# Fitting an antibody Fv to a Mos1 transposase helix-turn-helix domain

A largely helical surface that mixes arginines with aromatic rings, methionines and very small side chains poses a double problem. A binder has to cover the uneven nonpolar patches while supplying partners for the charged and polar groups it takes away from water. Here that surface belongs to a Mos1 transposase HTH domain-containing protein from Trichonephila, and the binder is an antibody Fv. All structures and binding effects described here are computed, and none is measured.

Target sequence: MEVTRVEQRAYIKIAVLRKRNAMECHSELVEALGNNALPYHTVARWIGMFQQGDEQRSRRPVSVRTDLARAVIEQLMDYIKSHGLH

Starting Fv: VH: EVQLVESGGGLVQPGGSLRLSCAASGYTFTNYFIHWVRQAPGKGLEWVGYNYIRDGNTNYNEKFKGRFTISSDKSKNTAYLQMNSLRAEDTAVYYCSRDGGPVSLAYWGQGTLVTVSS VL: DIQMTQSPSSLSASVGDRVTITCRASQAIYDDLAWYQQKPGKAPKLLIYSATSLETGVPSRFSGSGSGTDFTLTISSLQPEDFATYYCQEDASDVFTFGQGTKVEIK

Predicted structure:
Amino acid sequence: MEVTRVEQRAYIKIAVLRKRNAMECHSELVEALGNNALPYHTVARWIGMFQQGDEQRSRRPVSVRTDLARAVIEQLMDYIKSHGLH
Amino acid sequence: EVQLVESGGGLVQPGGSLRLSCAASGYTFTNYFIHWVRQAPGKGLEWVGYNYIRDGNTNYNEKFKGRFTISSDKSKNTAYLQMNSLRAEDTAVYYCSRDGGPVSLAYWGQGTLVTVSS
Amino acid sequence: DIQMTQSPSSLSASVGDRVTITCRASQAIYDDLAWYQQKPGKAPKLLIYSATSLETGVPSRFSGSGSGTDFTLTISSLQPEDFATYYCQEDASDVFTFGQGTKVEIK
Repeated sequence: MEVTRVEQRAYIKIAVLRKRNAMECHSELVEALGNNALPYHTVARWIGMFQQGDEQRSRRPVSVRTDLARAVIEQLMDYIKSHGLH
Repeated sequence: EVQLVESGGGLVQPGGSLRLSCAASGYTFTNYFIHWVRQAPGKGLEWVGYNYIRDGNTNYNEKFKGRFTISSDKSKNTAYLQMNSLRAEDTAVYYCSRDGGPVSLAYWGQGTLVTVSS
Repeated sequence: DIQMTQSPSSLSASVGDRVTITCRASQAIYDDLAWYQQKPGKAPKLLIYSATSLETGVPSRFSGSGSGTDFTLTISSLQPEDFATYYCQEDASDVFTFGQGTKVEIK
């Protein structure tokens, strides 16, 4: 099962919520996916956009978003590991 | 309000050097790429390179490697394009632009003209 | 590197016409394509990002379509202010190649 671009984008969104930087996030994708990982620039661009969007939105804690993000992170990590990580 | 202002253009002789500046304001400078794009008179857009401000990562159009260097100063919210060994074909308007995800090059400066002539 | 080829290089059309500009990538770039409008003496203006997404403030007569290697910018009813040169650009790699441009002239 191949990890798609859409799935990598979702992983990057979650990485922003977990305060990962572009280097960390890209390194994780390359480790898991090799040549199928998004390029560094793409990862960093997505992180920048998501960070600006979050800063411009509400300042309220979003407990529902936090729970959903945790669940999506766990699912993506399991998916990436089963797709040939290591 | 996001603003980008290029400066440092002018007349320079072949073989000369020039440093362009791109002063950025209205956003968190370290979170985005700054691109340099040029346009020779009557010609199309040509990508020169980028700098990711947060970590200093750069990449260049192969055409310019060895002659052009992109850098930035986080304390001044400014990106730079150092151009060396200039040739007549480097005559162009030079733009800086910001990207930051799927919103490609949404913000542009007004450009600064570089003329390389004897 | 990825080559971007626009077609046509120029065109003339009347106000109200439907205008179509195409862009072809030399290899698959998914939906990582942007369209820009540039008027003489001005900086480029982003119209479409991610192949189909309309930038804020851009009139709805502009639309983008395509994925992979073949992309289209459509102006559904050409307006006088649409005189400009249009560029596509790939942003799928660490090299950001522009197409050569399409000049749109109004008769």

Numbering runs sequentially along each chain and follows no antibody scheme. Binder residues are marked heavy or light, and all others belong to the target. Each step applies one or more swaps to the current lead, initially the starting Fv, and is judged against it.

## Step 1: heavy G101N/light Y30H

Heavy G101, in CDR-H3, only grazes target R45 and M49, while light Y30, in CDR-L1, rests against target R5. Adding the two swaps to the binder should, by prediction, make binding tighter, and both enter the current lead.

Heavy N101 brushes M49 and Q52, and light H30 keeps a ring against R5. These modest changes do not explain the gain, and this step cannot divide the credit.

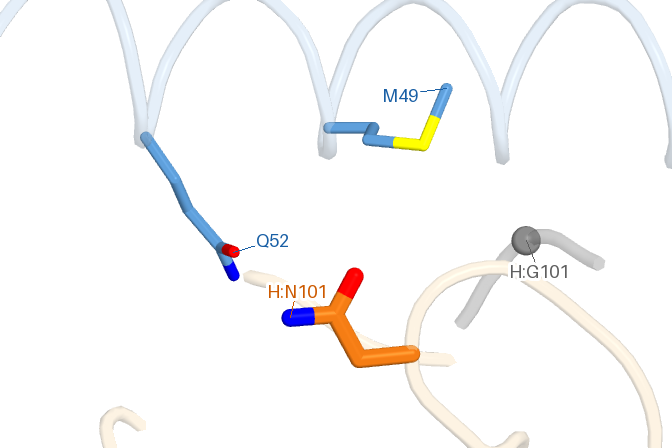
Heavy G101N near target M49 and Q52, with the old binder laid onto the new pose, the old side chain gray, the new one orange and target residues blue. Each close-up shows one of several predicted models, with close polar atoms joined by dashes; some don't hold up in repeat predictions, and the text doesn't count them.

## Step 2: heavy N31K/heavy Y52F/light F96Y

Heavy N31 in CDR-H1 skims target Q52, heavy Y52 in CDR-H2 lies on A44, and light F96 in CDR-L3 lies on H41. As a result of these swaps, predicted affinity decreases, and they are dropped.

All three positions keep their partners, and heavy F52 also meets Y40. Elsewhere, heavy N57 reaches M23, and target H41 exchanges its hydrogen bond with heavy D99 for bonds to the backbone of light D91 and S93. Removing one hydroxyl and adding another may disturb the local polar network, but no single swap can be blamed.

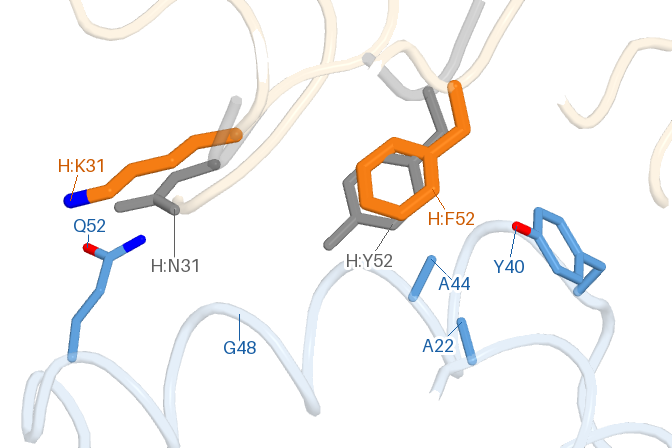
Heavy Y52F/N31K with target A22, Y40, A44, G48 and Q52.

## Step 3: heavy Y32P/light D32K

Heavy Y32 in CDR-H1 hydrogen-bonds to target Q52, and light D32 in CDR-L1 forms a salt bridge with R5. Under this pair of swaps, modelled binding is worse, so the current lead stands.

The variant has no reliable bound structure. Lysine would put a positive charge beside an arginine, while proline removes a hydrogen-bonding group and constrains the loop. Either could account for the loss.

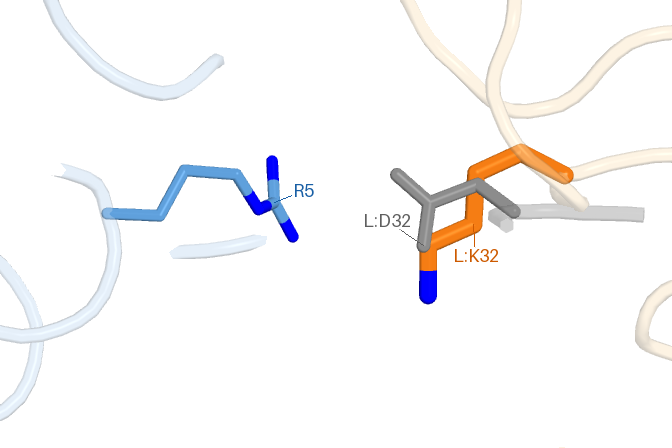
Light D32K with target R5.

## Step 4: light F96T

The ring of light F96 sits against target H41, and threonine is much shorter. The computed verdict on light F96T is essentially unchanged binding, and phenylalanine stays.

Light T96 makes no lasting target contact, while heavy D99 gains packing against R45. The ring may contribute little, or the new contact may offset its loss.

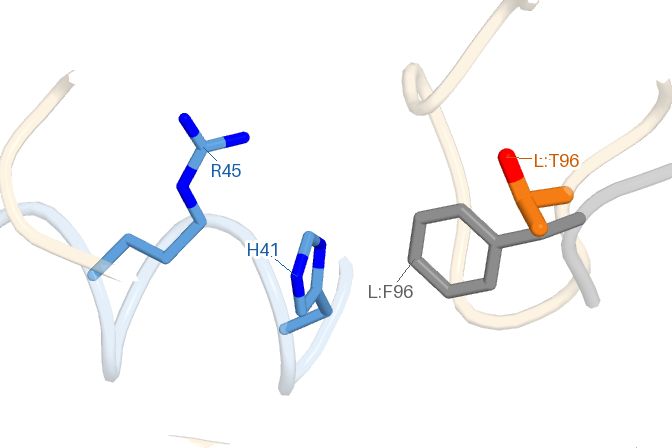
Light F96T with target H41 and R45.

## Step 5: heavy Y50M/D99L

Heavy Y50 in CDR-H2 leans on target H41. Heavy D99 in CDR-H3 touches and hydrogen-bonds to that histidine and forms a salt bridge with R45. The model suggests that heavy Y50M/D99L leaves affinity far lower than before, and neither swap is kept.

No dependable pose emerges. Leucine can replace neither the charge nor the hydrogen bonding of aspartate, and methionine lacks a flat ring, so the pair plausibly undermines recognition of both H41 and R45.

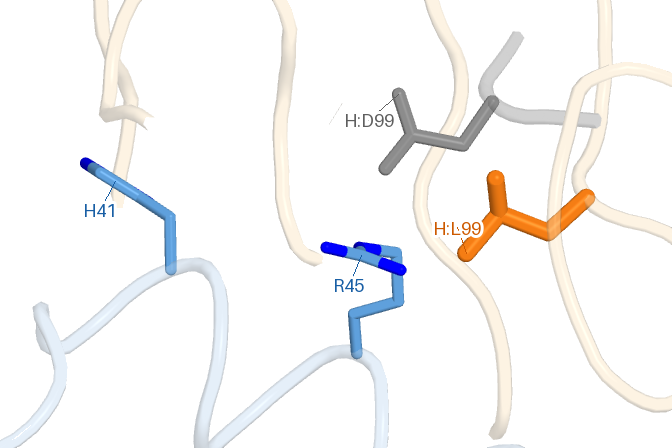
Heavy D99L with target H41 and R45.

## Step 6: light S93T

Light S93 in CDR-L3 makes glancing contact with target P39 and H41. The binder is altered by light S93T, and its predicted grip stays about as it was. Serine is retained.

Light T93 just reaches P39. Light D94 gains packing on that proline, and heavy F33 loses it on R45. The extra methyl group seems to find little to do.

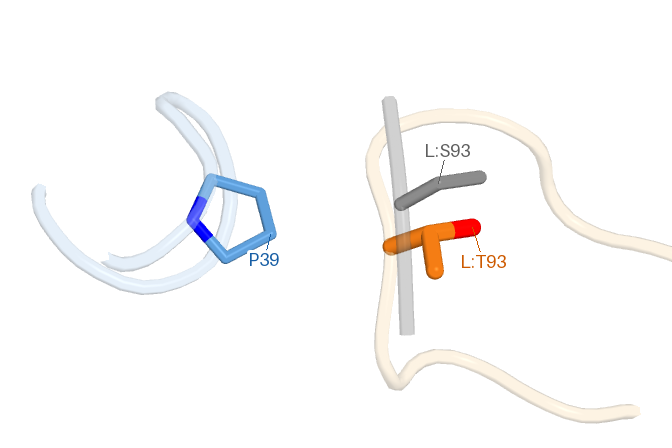
Light S93T with target P39.

## Step 7: heavy N57H

Heavy N57 in CDR-H2 lies against target Y40. Adding heavy N57H is expected to make binding tighter, and the swap joins the current lead.

Histidine meets the same tyrosine, and its ring probably offers a broader packing face than the amide. Light D94 again gains P39 and heavy F33 loses R45, but those shifts also accompany the neutral step 6, so they are a less likely explanation.

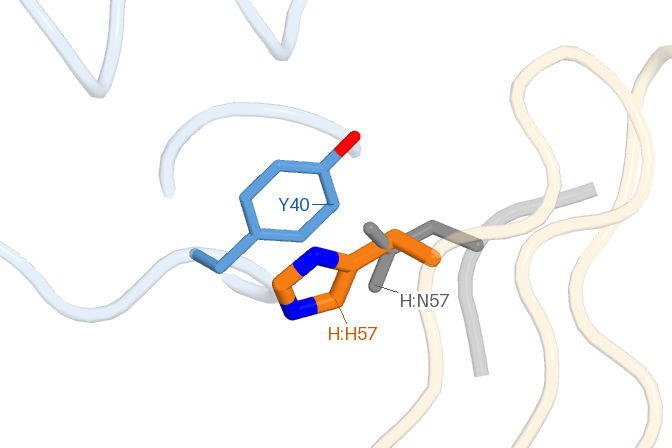
Heavy N57H with target Y40.

## Step 8: heavy N101G

Heavy N101 now rests on target R45, and this swap restores the original glycine. As a result, computed affinity decreases, so asparagine stays.

The glycine backbone hydrogen-bonds to R45 and heavy Y32 bonds to Q52, but packing is lost between heavy Y52 and Y40 and between light D94 and P39. The reversal isolates a predicted benefit from heavy N101 in this background, perhaps because it fills space and leaves the loop less flexible.

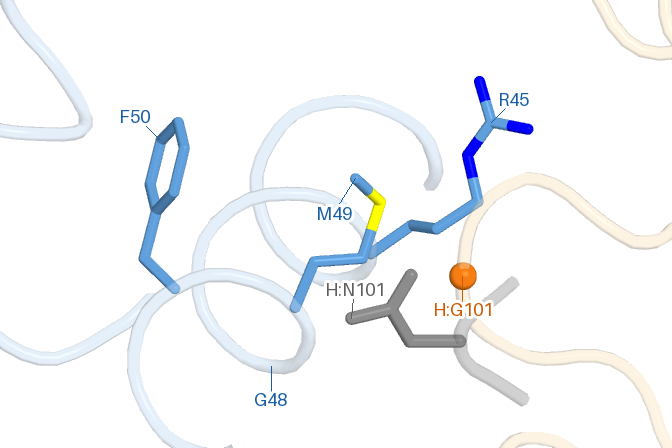
Heavy N101G with target R45, G48, M49 and F50.

## Step 9: heavy Y50Q/Y52M/H57I

Three CDR-H2 rings change together: heavy Y50 on target H41, heavy Y52 on Y40 and A44, and heavy H57 on Y40. Under these swaps, predicted binding is much worse, and the set is discarded.

The variant cannot be placed on the target with confidence. The rings probably form a shaped surface around Y40 and H41 that the nonaromatic replacements cannot reproduce, though their individual shares are unknown.

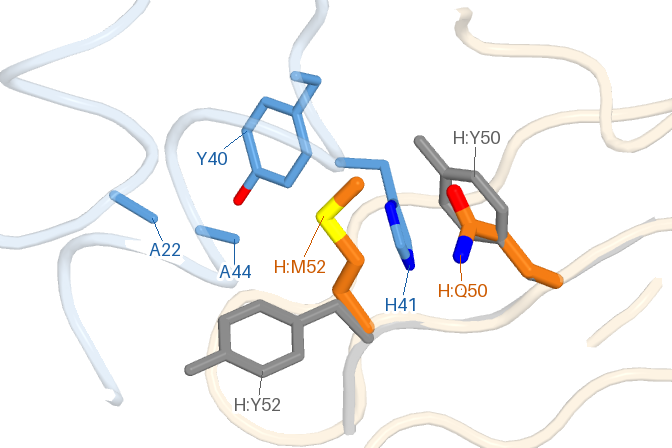
Heavy Y52M/Y50Q with target A22, Y40, H41 and A44, the variant laid onto the earlier design's pose.

## Step 10: heavy D55E

Heavy D55 in CDR-H2 touches target M23 and hydrogen-bonds to Y40. The modelled verdict on heavy D55E is improved binding, and it is carried forward.

Glutamate keeps the Y40 bond, lies along N21, A22 and M23, and hydrogen-bonds to the backbone of the last two. Heavy F33 also gains contact with Y40. The extra methylene apparently brings the carboxylate to the start of a helix, where exposed backbone NH groups suit a negative charge.

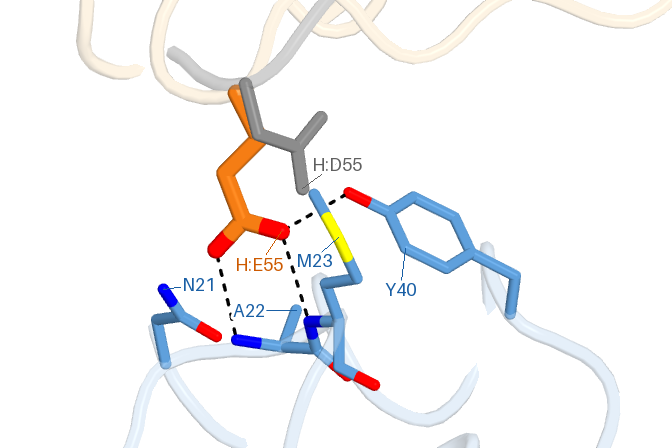
Heavy D55E with target N21, A22, M23 and Y40.

## Step 11: heavy S104E

Heavy S104 in CDR-H3 has no persistent contact with the target. The model suggests that heavy S104E leaves affinity roughly where it was, and the swap is not adopted.

The glutamate only grazes target R45, which gains a salt bridge with heavy D99 and loses one with light D91. With acids already nearby, another seems merely to reshuffle the arginine's partners.

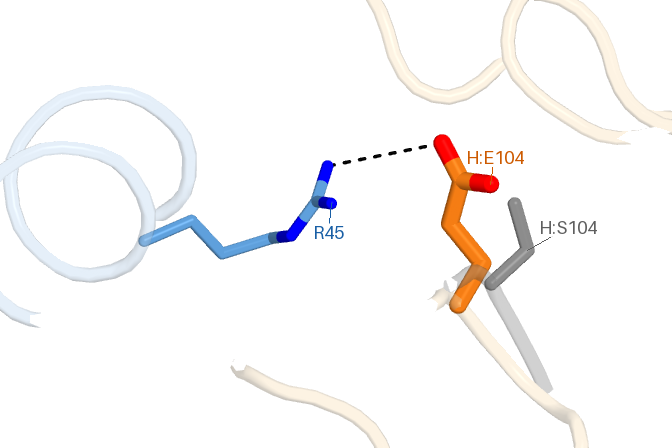
Heavy S104E with target R45.

## Step 12: heavy F33I/Y50L/Y52W

Heavy F33 in CDR-H1 spans target Y40, H41 and A44, heavy Y50 meets H41, and heavy Y52 covers Y40 and A44. With all three altered, the binder's predicted grip is loosened, and the current lead stands.

Heavy W52 extends to A22 and G48, and heavy R54 reaches Q51, but heavy I33 gives up Y40 and heavy L50 hardly meets H41. Heavy D99 turns from H41 to R45, and heavy E55 loses packing on M23. Thinner coverage of H41 may outweigh the tryptophan's added reach.

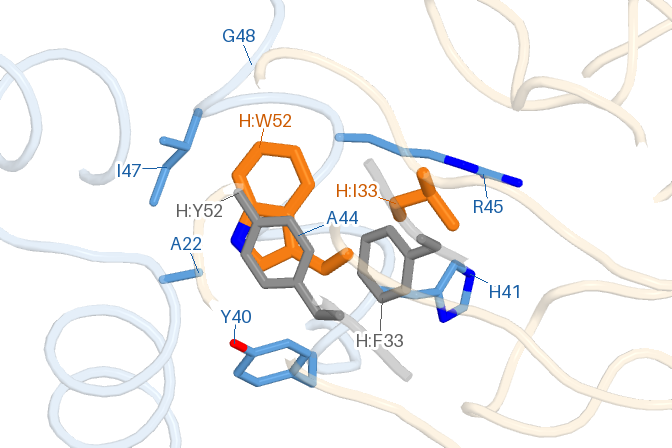
Heavy Y52W/F33I with target A22, Y40, H41, A44, R45, I47 and G48.

## Step 13: heavy Y52W

Heavy Y52, on target Y40 and A44, now changes alone. Adding heavy Y52W is predicted to make binding weaker, so the current lead is unchanged.

Tryptophan finds no new partners. Heavy D99 gains a salt bridge with R45, but heavy F33 loses packing on Y40, heavy E55 on M23 and heavy N101 on G48. In these surroundings, the larger ring may crowd its neighbours.

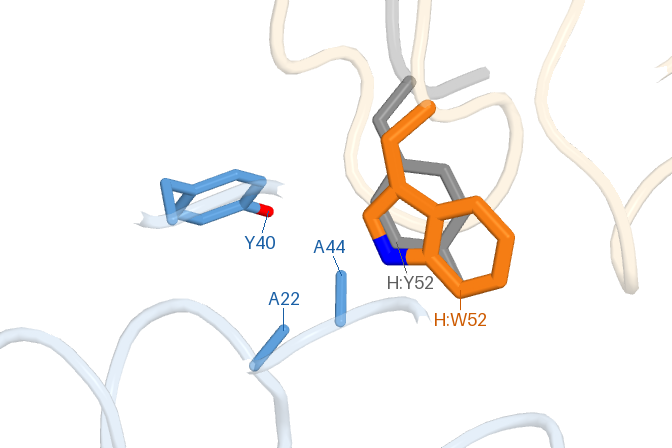
Heavy Y52W with target A22, Y40 and A44.

## Step 14: heavy Y52G/light D94F

Heavy Y52 covers target Y40 and A44, while light D94 in CDR-L3 touches P39 and hydrogen-bonds to the H41 backbone. As a result of the two swaps, predicted affinity falls sharply, and both are dropped.

There is no trustworthy pose to inspect. Glycine probably leaves a gap, and phenylalanine puts nonpolar bulk where the target backbone had a polar partner. Either or both may be responsible.

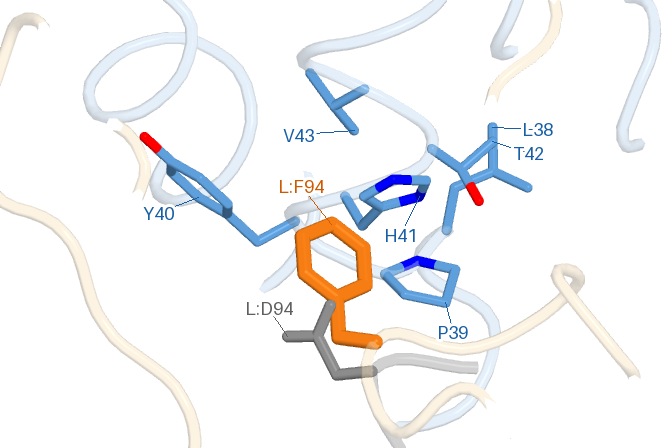
Light D94F with target L38 through V43, the variant laid onto the earlier design's pose.

## Step 15: light A92G

Light A92 in CDR-L3 lightly touches target P39 and T42. Under light A92G, computed binding is essentially unaffected, and the current lead keeps alanine.

The glycine backbone hydrogen-bonds to T42, and heavy N101 gains contact with Q52. Added loop flexibility may cancel whatever these provide.

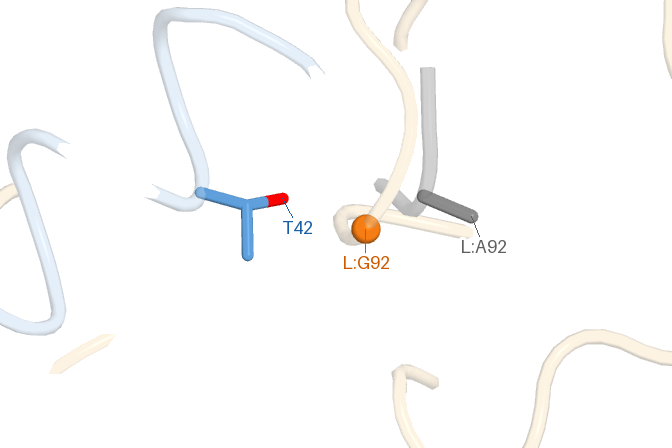
Light A92G with target T42.

## Step 16: heavy D99L/N101Y

Heavy D99 touches and hydrogen-bonds to target H41. Heavy N101 bonds to the R45 backbone and lies against R45, G48 and M49. The predicted verdict on heavy D99L/N101Y is greatly reduced binding, and the pair is rejected.

Neither new residue holds a target contact. R45 also loses its salt bridge with light D91 and its bond to the heavy P102 backbone, although CDR-L3 gains hydrogen bonds to H41. CDR-H3 appears to disengage. Heavy D99L is shared with step 5, which casts suspicion on it without isolating it.

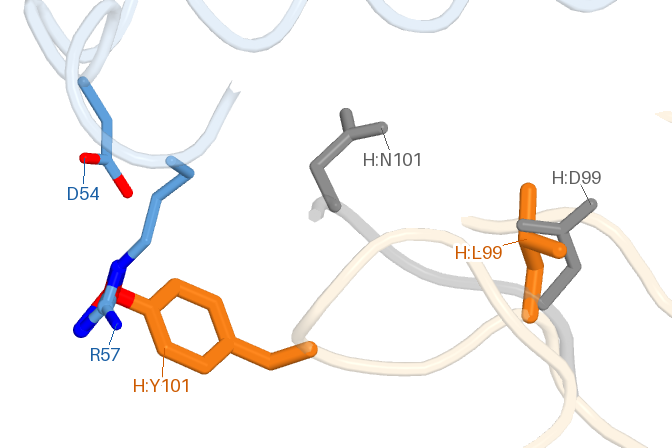
Heavy N101Y/D99L with target D54 and R57, the old binder laid onto the new pose.

## Step 17: heavy F33L/heavy Y52W/light A92G

Heavy F33 and Y52 share target Y40 and A44, with the phenylalanine also on H41, while light A92 skims P39 and T42. The model suggests that these swaps leave affinity higher than before, and all three enter the current lead.

Heavy W52 covers A22, Y40, A44 and I47, heavy L33 meets H41, A44 and R45, and light G92 only brushes P39. Heavy N31 gains G48 and heavy R54 gains Q51. Heavy D99 trades H41 for a salt bridge with R45, and heavy E55 loses packing on M23.

Alone, heavy Y52W is predicted to hurt and light A92G to be neutral, so context matters. A smaller residue at heavy 33 plausibly makes room for tryptophan. Step 12 also shrinks that position, but it uses isoleucine and removes heavy Y50, which may explain the difference. Heavy F33L is never tested alone, so this coupling remains an inference.

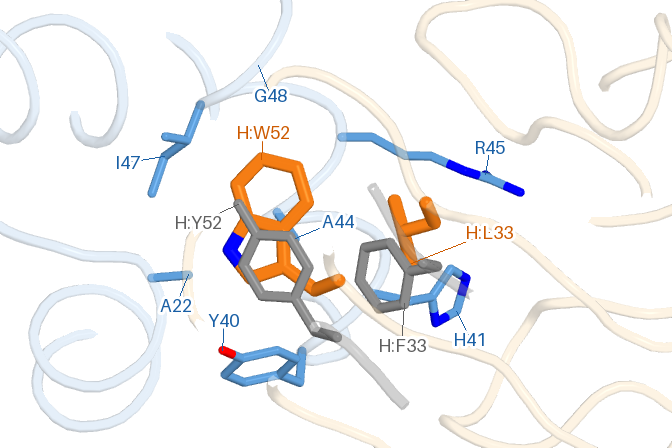
Heavy Y52W/F33L with target A22, Y40, H41, A44, R45, I47 and G48.

## The resulting design

The best design overall comes from step 17 and carries heavy F33L/Y52W/D55E/N57H/G101N and light Y30H/A92G. It is predicted to bind far better than the starting Fv, with moderate confidence in the modelled interface.

Final Fv: VH: EVQLVESGGGLVQPGGSLRLSCAASGYTFTNYLIHWVRQAPGKGLEWVGYNWIREGHTNYNEKFKGRFTISSDKSKNTAYLQMNSLRAEDTAVYYCSRDGNPVSLAYWGQGTLVTVSS VL: DIQMTQSPSSLSASVGDRVTITCRASQAIHDDLAWYQQKPGKAPKLLIYSATSLETGVPSRFSGSGSGTDFTLTISSLQPEDFATYYCQEDGSDVFTFGQGTKVEIK

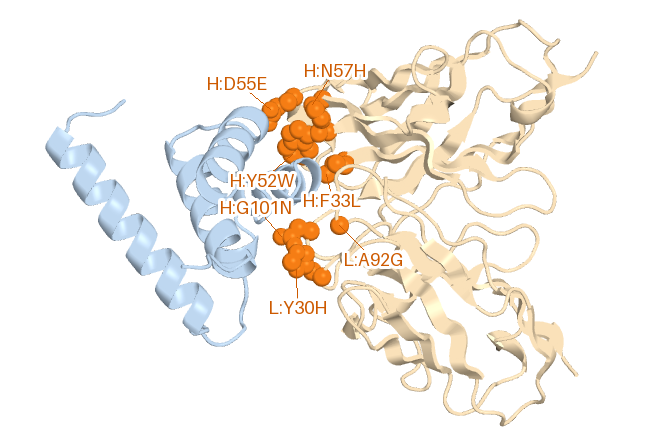
The whole final complex, with the target pale blue, the binder pale orange and side chains that differ from the start as orange spheres.

## What this target wants from a binder

The predictions favor an aromatic CDR-H2 around target Y40, H41 and A44: tyrosine at heavy 50, histidine at heavy 57 and a large ring at heavy 52. Tryptophan there is favored only in the combination that has heavy L33 and light G92 and retains heavy Y50, so neighbouring sizes are best chosen together.

They also favor well-placed polar groups. The clearest cases are glutamate at heavy 55, long enough to reach the backbone of target A22 and M23, and asparagine over glycine at heavy 101, beside R45. The best model keeps acids at heavy 99 and light 91 for R45, at light 32 for R5 and at light 94 for H41, though none of these is tested singly.

The predictions argue against stripping the CDR-H2 rings, and against combinations that turn interface acids hydrophobic or positive. An extra acid at heavy 104 and the single swaps at light 92, 93 and 96 make little computed difference, so a contact gained or lost is not enough to judge a swap.